# Mutating a nanobody against a DUF2087 protein

The target is a DUF2087 domain-containing protein from Cyanophyceae.

Target sequence: MDTKQTVVDENSESWSSRILRNFLEKDNSDQILKEIPAQRKKRLVILQWLVEKFEVGVKYPESQVNATIKKYYPDYATLRRELIVNQLMQRQNGVYWRVAEG

Starting nanobody, numbered sequentially rather than by an antibody scheme: QVQLVESGGGLVQAGGSLRLSCAASGYSIGGYNMGWFRQAPGKEREGVAAMLGLTGVELYADSVKGRFTISRDKGKNTVYLQMDSLKPEDTATYYCAAARVLSPEGLYDHWGQGTQVTVSS

The predicted pose of the binder on its target:
């Protein structure tokens, strides 16, 4: 029983999925971030997961960005700044938007 | 619909190199998280390398780090796996896969048919 048969899905995206499973925990039907990863590559995986909660083509006031992030982690200000610094979102005049994928 | 087609597999001597290609159609690879996986006979499928679509982050299994390089050409809508310093242990069917979003469940939405890589001693 030491062969993992369910790993088809886990091995399918095992590195990034393992990072998400390590840093997220389930609360009802939502995923909650336990901590912000210290290692940059792991942190970028989390940030990409987080930015995917926003719709491309939608403009958000800062309060809506805060409210959205707060669903997943209480220190929304840190994560909001990380999204900007890592160019996953942009802002102008207090309005934020997700960077388009191509 | 998204389709992924791998190519570039073959027979190679230990220490040699191969470059696998994964041509995508139906959607832009820039919107997807792309991964390379492999499965040897009698073994579990394992992730080898991944490239996250939005950040460009490259992730590698420890067993291939320093020897394999994932890359992409968005203009050709193609993902590559450059495999250097090949070992017999790298013998496997290699699969390209794509996921639109990251999830803890690790589900990939689309898979290629696979290409065989055989490394002889």
């Amino acid at each position: 029983m030491d062969t993992k048969q369910t790993v088809v899905d886990e091995n399918s995206e095992s590195w990034s999925s393992r990072i998400l499973r390590n840093f997220l925990e389930k609360d009802n039907s939502d995923q909650i971030l336990k901590e912000i990863p210290a290692q940059r590559k792991k942190r970028l995986v989390i940030l990409q997961w987080l930015v995917e909660k926003f719709e491309v083509g939608v403009k958000y006031p800062e309060s809506q960005v805060n409210a959205t992030i707060k669903k997943y982690y209480p220190d929304y200000a840190t994560l909001r700044r990380e999204l900007i610094v890592n160019q996953l979102m942009q802002r102008q005049n207090g309005v934020y938007w997700r960077v388009a994928e191509g | 619909q998204v389709q992924l087609v791998e190519s570039g597999g073959g027979l190679v001597q230990a220490g040699g190199s191969l470059r696998l290609s994964c041509a995508a159609s139906g959607y832009s690879i820039g919107g997807y998280n792309m991964g390379w996986f492999r499965q040897a006979p009698g073994k579990e499928r394992e992730g080898v390398a991944a490239m996250l679509g939005l950040t460009g982050v490259e992730l590698y299994a420890d067993s291939v780090k320093g020897r394999f390089t994932i890359s992409r050409d968005k203009g050709k809508n193609t993902v590559y796996l450059q495999m250097d310093s090949l070992k017999p242990e790298d013998t496997a069917t290699y699969y390209c896969a794509a996921a639109r979003v990251l999830s803890p469940e690790g589900l990939y939405d689309h898979w290629g048919q696979g290409t065989q890589v055989t490394v002889s001693s």

All structures and binding effects here are predicted by computer, and none is measured in a lab.

## 1. What do R100W and Y108F do together?

The pair ranks far worse than the starting design, which remains the baseline. In the binder's CDR3, Arg100 only grazes target Glu52, and Tyr108 has no lasting contact. The mutant cannot be placed reliably on the target. Such sparse contacts do not explain the drop, and this round cannot separate the two mutations.

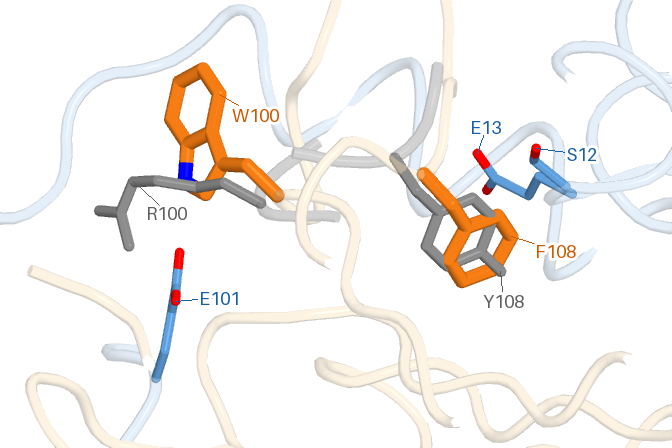
R100W and Y108F are overlaid on the earlier pose with target Ser12, Glu13 and Glu101, showing old side chains in gray, new ones in orange and target residues in blue. Dashes in these pictures mark polar contacts in a single prediction; a bond that most other predictions lack is treated as absent in the text.

## 2. How does L52F fare in CDR2?

Predicted binding is weaker, so the leucine stays. Binder Leu52 rests against Val45 and Gln48 on a target helix, whereas the Phe52 design has no dependable pose. Both side chains are hydrophobic, so the larger, rigid ring may simply lack room.

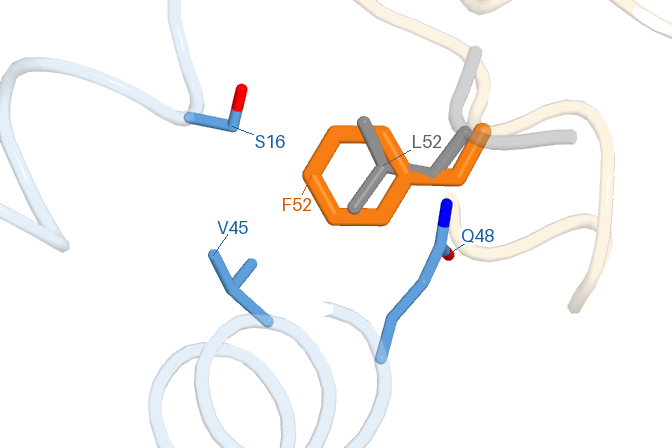
L52F is shown with target Ser16, Val45 and Gln48.

## 3. What about G53S, one position along?

This mutation is predicted to be neutral and is not kept. Binder Gly53 brushes target Gln48, and the serine forms a hydrogen bond to it. Binder Leu54 also reaches target Leu88, and binder Lys74 makes a salt bridge with target Glu101. Extra contacts need not add up to a better design.

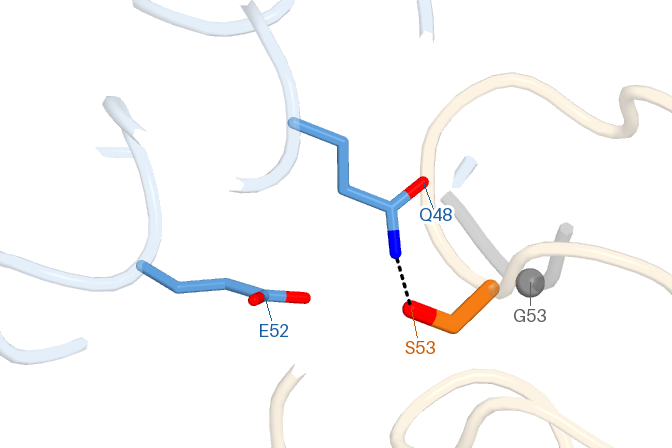
G53S appears beside target Gln48 and Glu52.

## 4. What happens with G31D in CDR1?

The design ranks far lower and is set aside. Binder Gly31 lies just within reach of target Glu101, and with Asp31 no reliable complex emerges. A plausible cause is repulsion between the two negatively charged side chains.

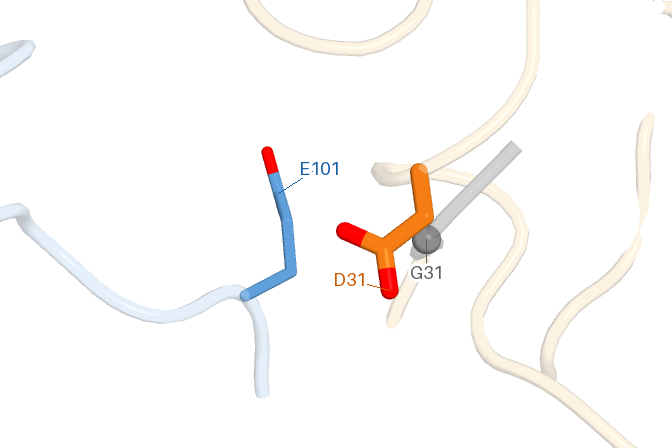
G31D is drawn with target Glu101.

## 5. How does the neighboring G30A compare?

It ranks about level with the baseline, which keeps its glycine. Binder Gly30 scarcely meets target Glu101, while alanine, with its added methyl group, packs against it. There seems to be room for a small side chain, but little reward.

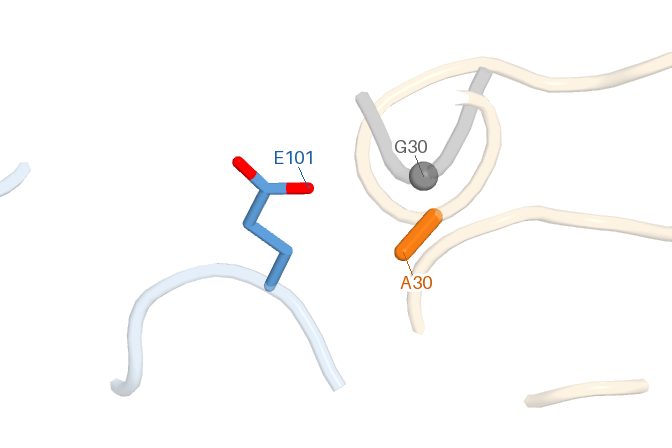
G30A is shown next to target Glu101.

## 6. What does R100H do on its own?

Predicted binding is much weaker, and Arg100 is retained. As in round 1, replacing this CDR3 arginine leaves the binder without a trustworthy pose, this time with no other mutation involved. Its faint contact with target Glu52 cannot explain that. Its positive charge may complement nearby acidic target residues, or it may support the loop's shape.

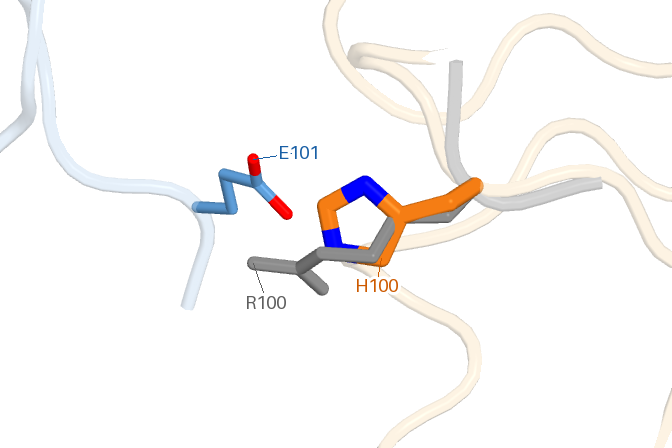
R100H is overlaid on the earlier pose, with target Glu101 drawn.

## 7. What comes of L59F in CDR2?

It ranks far higher and becomes the baseline. Binder Leu59 lies against target Trp15, Ser16 and Lys41. Phe59 keeps Trp15 and Lys41 and trades Ser16 for the hydrophobic Ile19 and Val45, while binder Ala50 also meets target Trp15. The broad aromatic ring probably fills this largely nonpolar patch between helices more completely than leucine does.

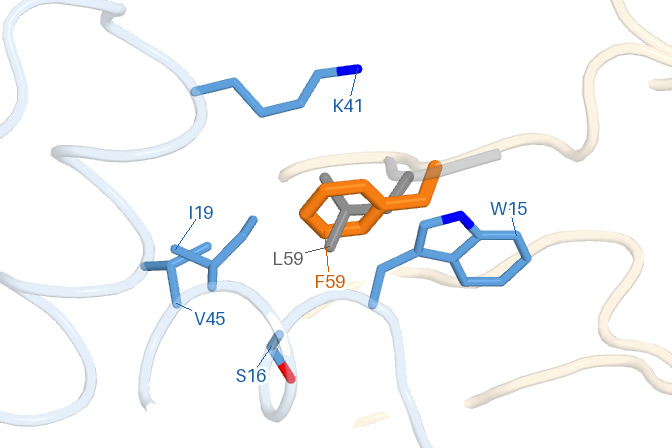
L59F is shown among target Trp15, Ser16, Ile19, Lys41 and Val45.

## 8. How do T55V and G56R act as a pair?

These CDR2 mutations are predicted to be beneficial together, and both carry forward. Binder Val55 gives up threonine's side-chain hydrogen bond to target Gln48, but keeps the backbone bond and the packing against target Leu44, Gln48 and Leu88. A methyl in place of a hydroxyl may suit those leucines.

Binder Gly56 has no steady partner, whereas Arg56 reaches target Gly102. Binder Arg72 and Lys74 also gain hydrogen bonds to the Gly102 backbone, and binder Ser28 bonds to target Glu101. Either mutation, or both, could account for the gain.

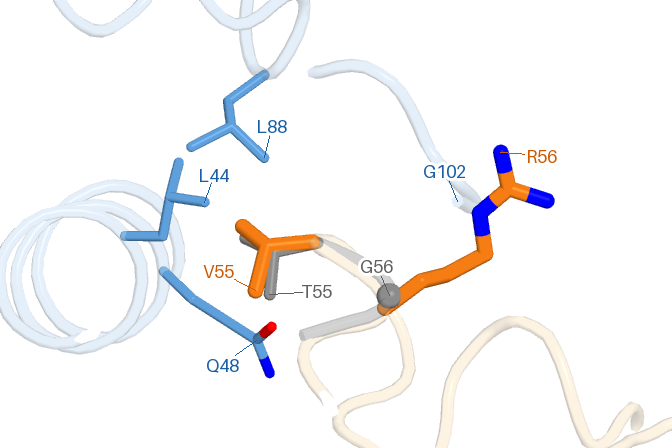
T55V and G56R appear with target Leu44, Gln48, Leu88 and Gly102.

## 9. What follows from G31S, V101Y and L107R?

Predicted binding is stronger, and all three join the baseline. In the binder's CDR1, Ser31 skims target Ala100 as well as Glu101, without the charge that Asp31 brings. In CDR3, Tyr101 packs against target Glu52 just as valine does. Arg107 gives up leucine's packing against target Val8 and only brushes Asn11 and Ser12.

Elsewhere, binder Gly30 gains a backbone hydrogen bond with target Gly102, and framework Arg45 engages target Glu10 and Asn11. Binder Glu44, Leu52 and Arg56 lose contact with target Asn11, Gln48 and Gly102, respectively. No single mutation can take the credit.

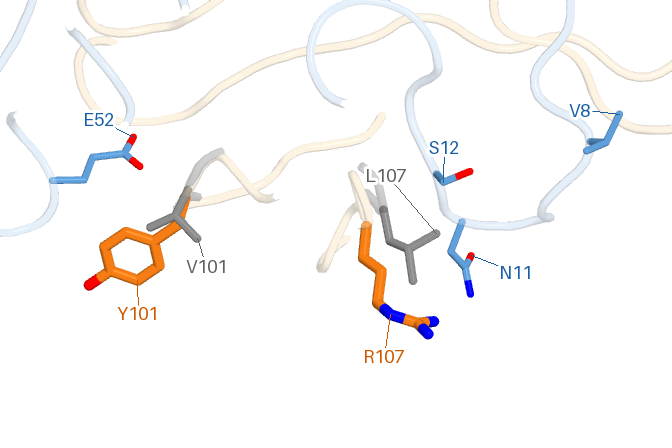
V101Y and L107R are drawn with target Val8, Asn11, Ser12 and Glu52.

## 10. Where do L54P, V55A and L102E lead?

The combination ranks far worse and is dropped. In the binder's CDR2, Pro54 still packs against target Gln48 and Glu101 but loses the backbone hydrogen bond to Gln48, consistent with proline's lack of an amide hydrogen. The shorter Ala55 loses valine's packing against target Leu44, Gln48 and Leu88. In CDR3, Glu102 leaves target Val45 and bonds to Ser16. Any of these changes could contribute.

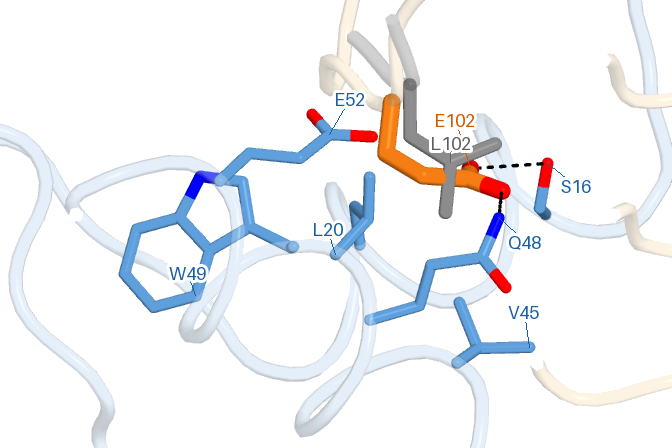
L102E is shown with target Ser16, Leu20, Val45, Gln48, Trp49 and Glu52.

## 11. What does L102E do alone?

It is predicted to be deleterious, so Leu102 stays. This binder leucine nestles against target Val45, Gln48 and Trp49. Glutamate keeps the backbone hydrogen bond to target Glu52 and adds a bond to Ser16, but loses that packing. A charged group is probably a poor match for this hydrophobic surface. The drop is smaller than in round 10, suggesting that L54P, V55A or both add a cost there.

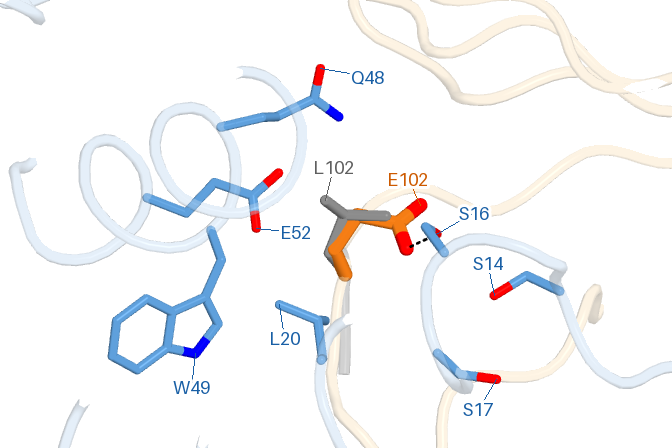
L102E appears with target residues including Ser16, Gln48, Trp49 and Glu52.

## 12. What if F59L restores the original leucine?

The reversal ranks lower, and the baseline keeps Phe59. That binder ring now touches target Trp15, Ser16, Ile19, Lys41 and Val45, and leucine holds all but Ile19. Binder Asn33 also switches its hydrogen bond from target Gln48 to Glu52. Together with round 7, this suggests that reaching Ile19 is part of the ring's advantage.

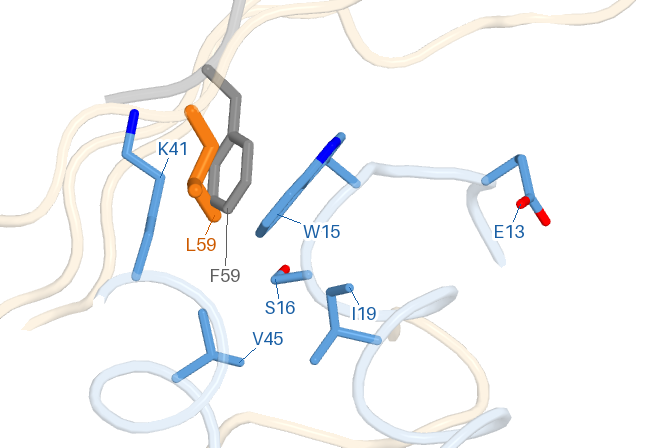
F59L is drawn with target Glu13, Trp15, Ser16, Ile19, Lys41 and Val45.

## 13. How do G30R, S103M and P104Y fare?

Predicted binding is weaker, and none is kept. In the binder's CDR1, Arg30 forms a salt bridge with target Glu101, but glycine's backbone bond to target Gly102 disappears, as does the bond from binder Ser28 to Glu101. In CDR3, Met103 stays as peripheral as serine. Tyr104 spreads over target Arg21, Leu24, Lys26 and Gln31, giving up proline's packing against Leu20 and backbone bond to Arg21. Glycine and proline both shape loops, so replacing either may cost more than the new contacts return.

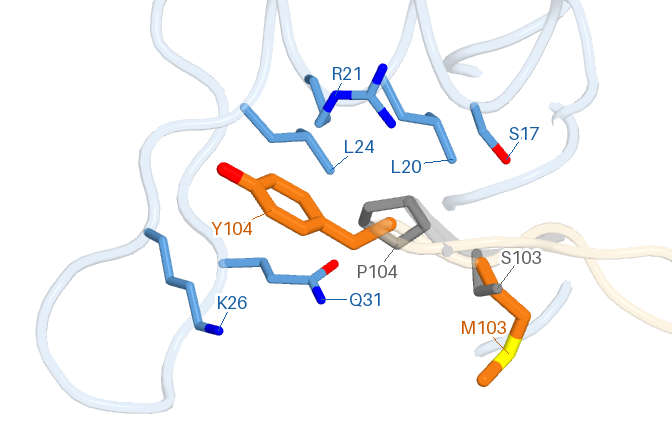
S103M and P104Y are shown with target Ser17, Leu20, Arg21, Leu24, Lys26 and Gln31.

## 14. What is the effect of F59M with Y108E?

The design ranks far lower and is discarded. Binder Met59 holds only target Trp15 and Ser16, losing Ile19, Lys41 and Val45. In the baseline, binder Tyr108 now packs against target Glu13 and shares a backbone hydrogen bond with Asn11. Glu108 makes no lasting contact, perhaps because Glu13 repels it. The whole binder shifts, and framework Phe37 leaves target Ser12. Each mutation's share of the loss is unknown.

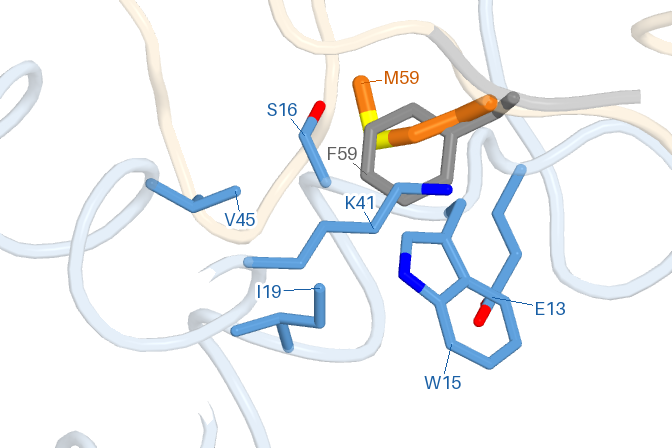
F59M appears among target Glu13, Trp15, Ser16, Ile19, Lys41 and Val45.

## 15. What does G106V do in CDR3?

Predicted binding is essentially unchanged, and the baseline stands. Binder Gly106 shares a backbone hydrogen bond with target Glu13, while Val106 merely grazes Glu13, Ser14 and Ser17. A new backbone bond from binder Ser103 to target Ser17 may compensate. Binder Arg45 loses contacts with target Glu10 and Asn11, as it does in rounds 10 to 14, so that loss alone is unlikely to explain those drops.

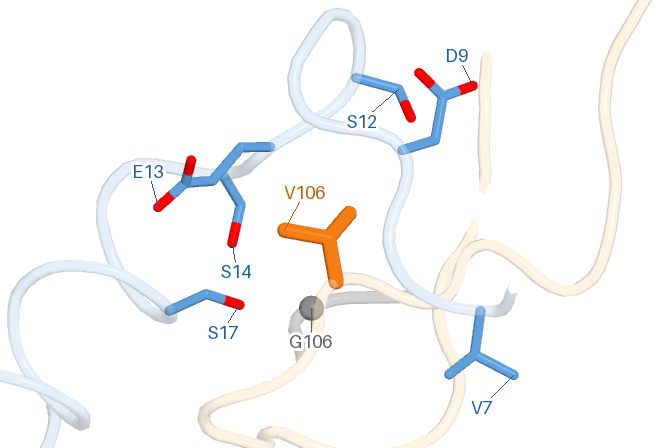
G106V is drawn with target residues including Glu13, Ser14 and Ser17.

## 16. How does L52N fare in CDR2?

It ranks about the same and is not adopted. Binder Leu52 packs against target Val45, whereas Asn52 hydrogen-bonds to target Ser16. Alongside round 2, this hints that size matters more than polarity here, although the baselines differ.

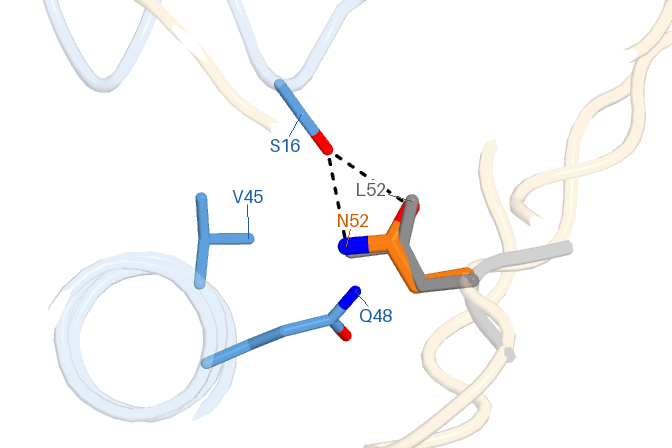
L52N is shown with target Ser16, Val45 and Gln48.

## What does this target want from a binder?

The best design comes from round 9 and ranks far better than the start, with a confidently predicted interface. It carries G31S, T55V, G56R, L59F, V101Y and L107R.

Final sequence: QVQLVESGGGLVQAGGSLRLSCAASGYSIGSYNMGWFRQAPGKEREGVAAMLGLVRVEFYADSVKGRFTISRDKGKNTVYLQMDSLKPEDTATYYCAAARYLSPEGRYDHWGQGTQVTVSS

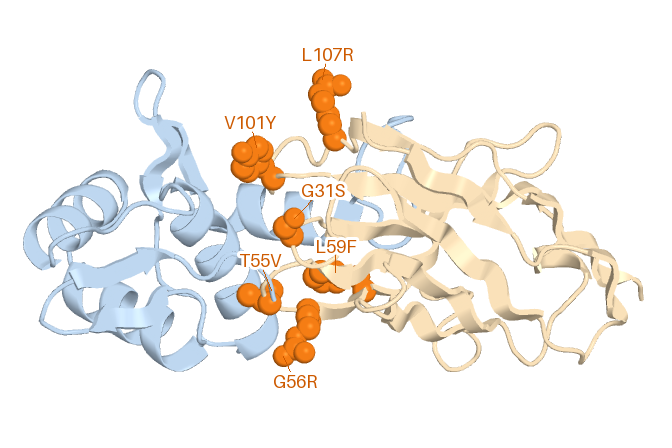
The final complex shows the target in pale blue and the binder in pale orange, with side chains that differ from the start as orange spheres.

The predictions most clearly favor phenylalanine at binder position 59, against target Trp15, Ile19, Lys41 and Val45, and hydrophobic leucine at 102, against target Val45, Gln48 and Trp49. They also favor keeping binder Arg100, despite its minimal contact.

With less certainty, since the evidence comes from combined mutations, they favor binder Leu54 and Val55 around target Gln48, binder Tyr108 beside target Glu13, and the loop-shaping Gly30 and Pro104 of the binder. Position 52 accepts a medium-sized side chain, polar or not, and position 31 a small, uncharged one.

The predictions disfavor a bulky ring at binder position 52, loss of the ring at 59, and acidic residues at 31, 102 and possibly 108, where they would face target glutamates or displace hydrophobic packing.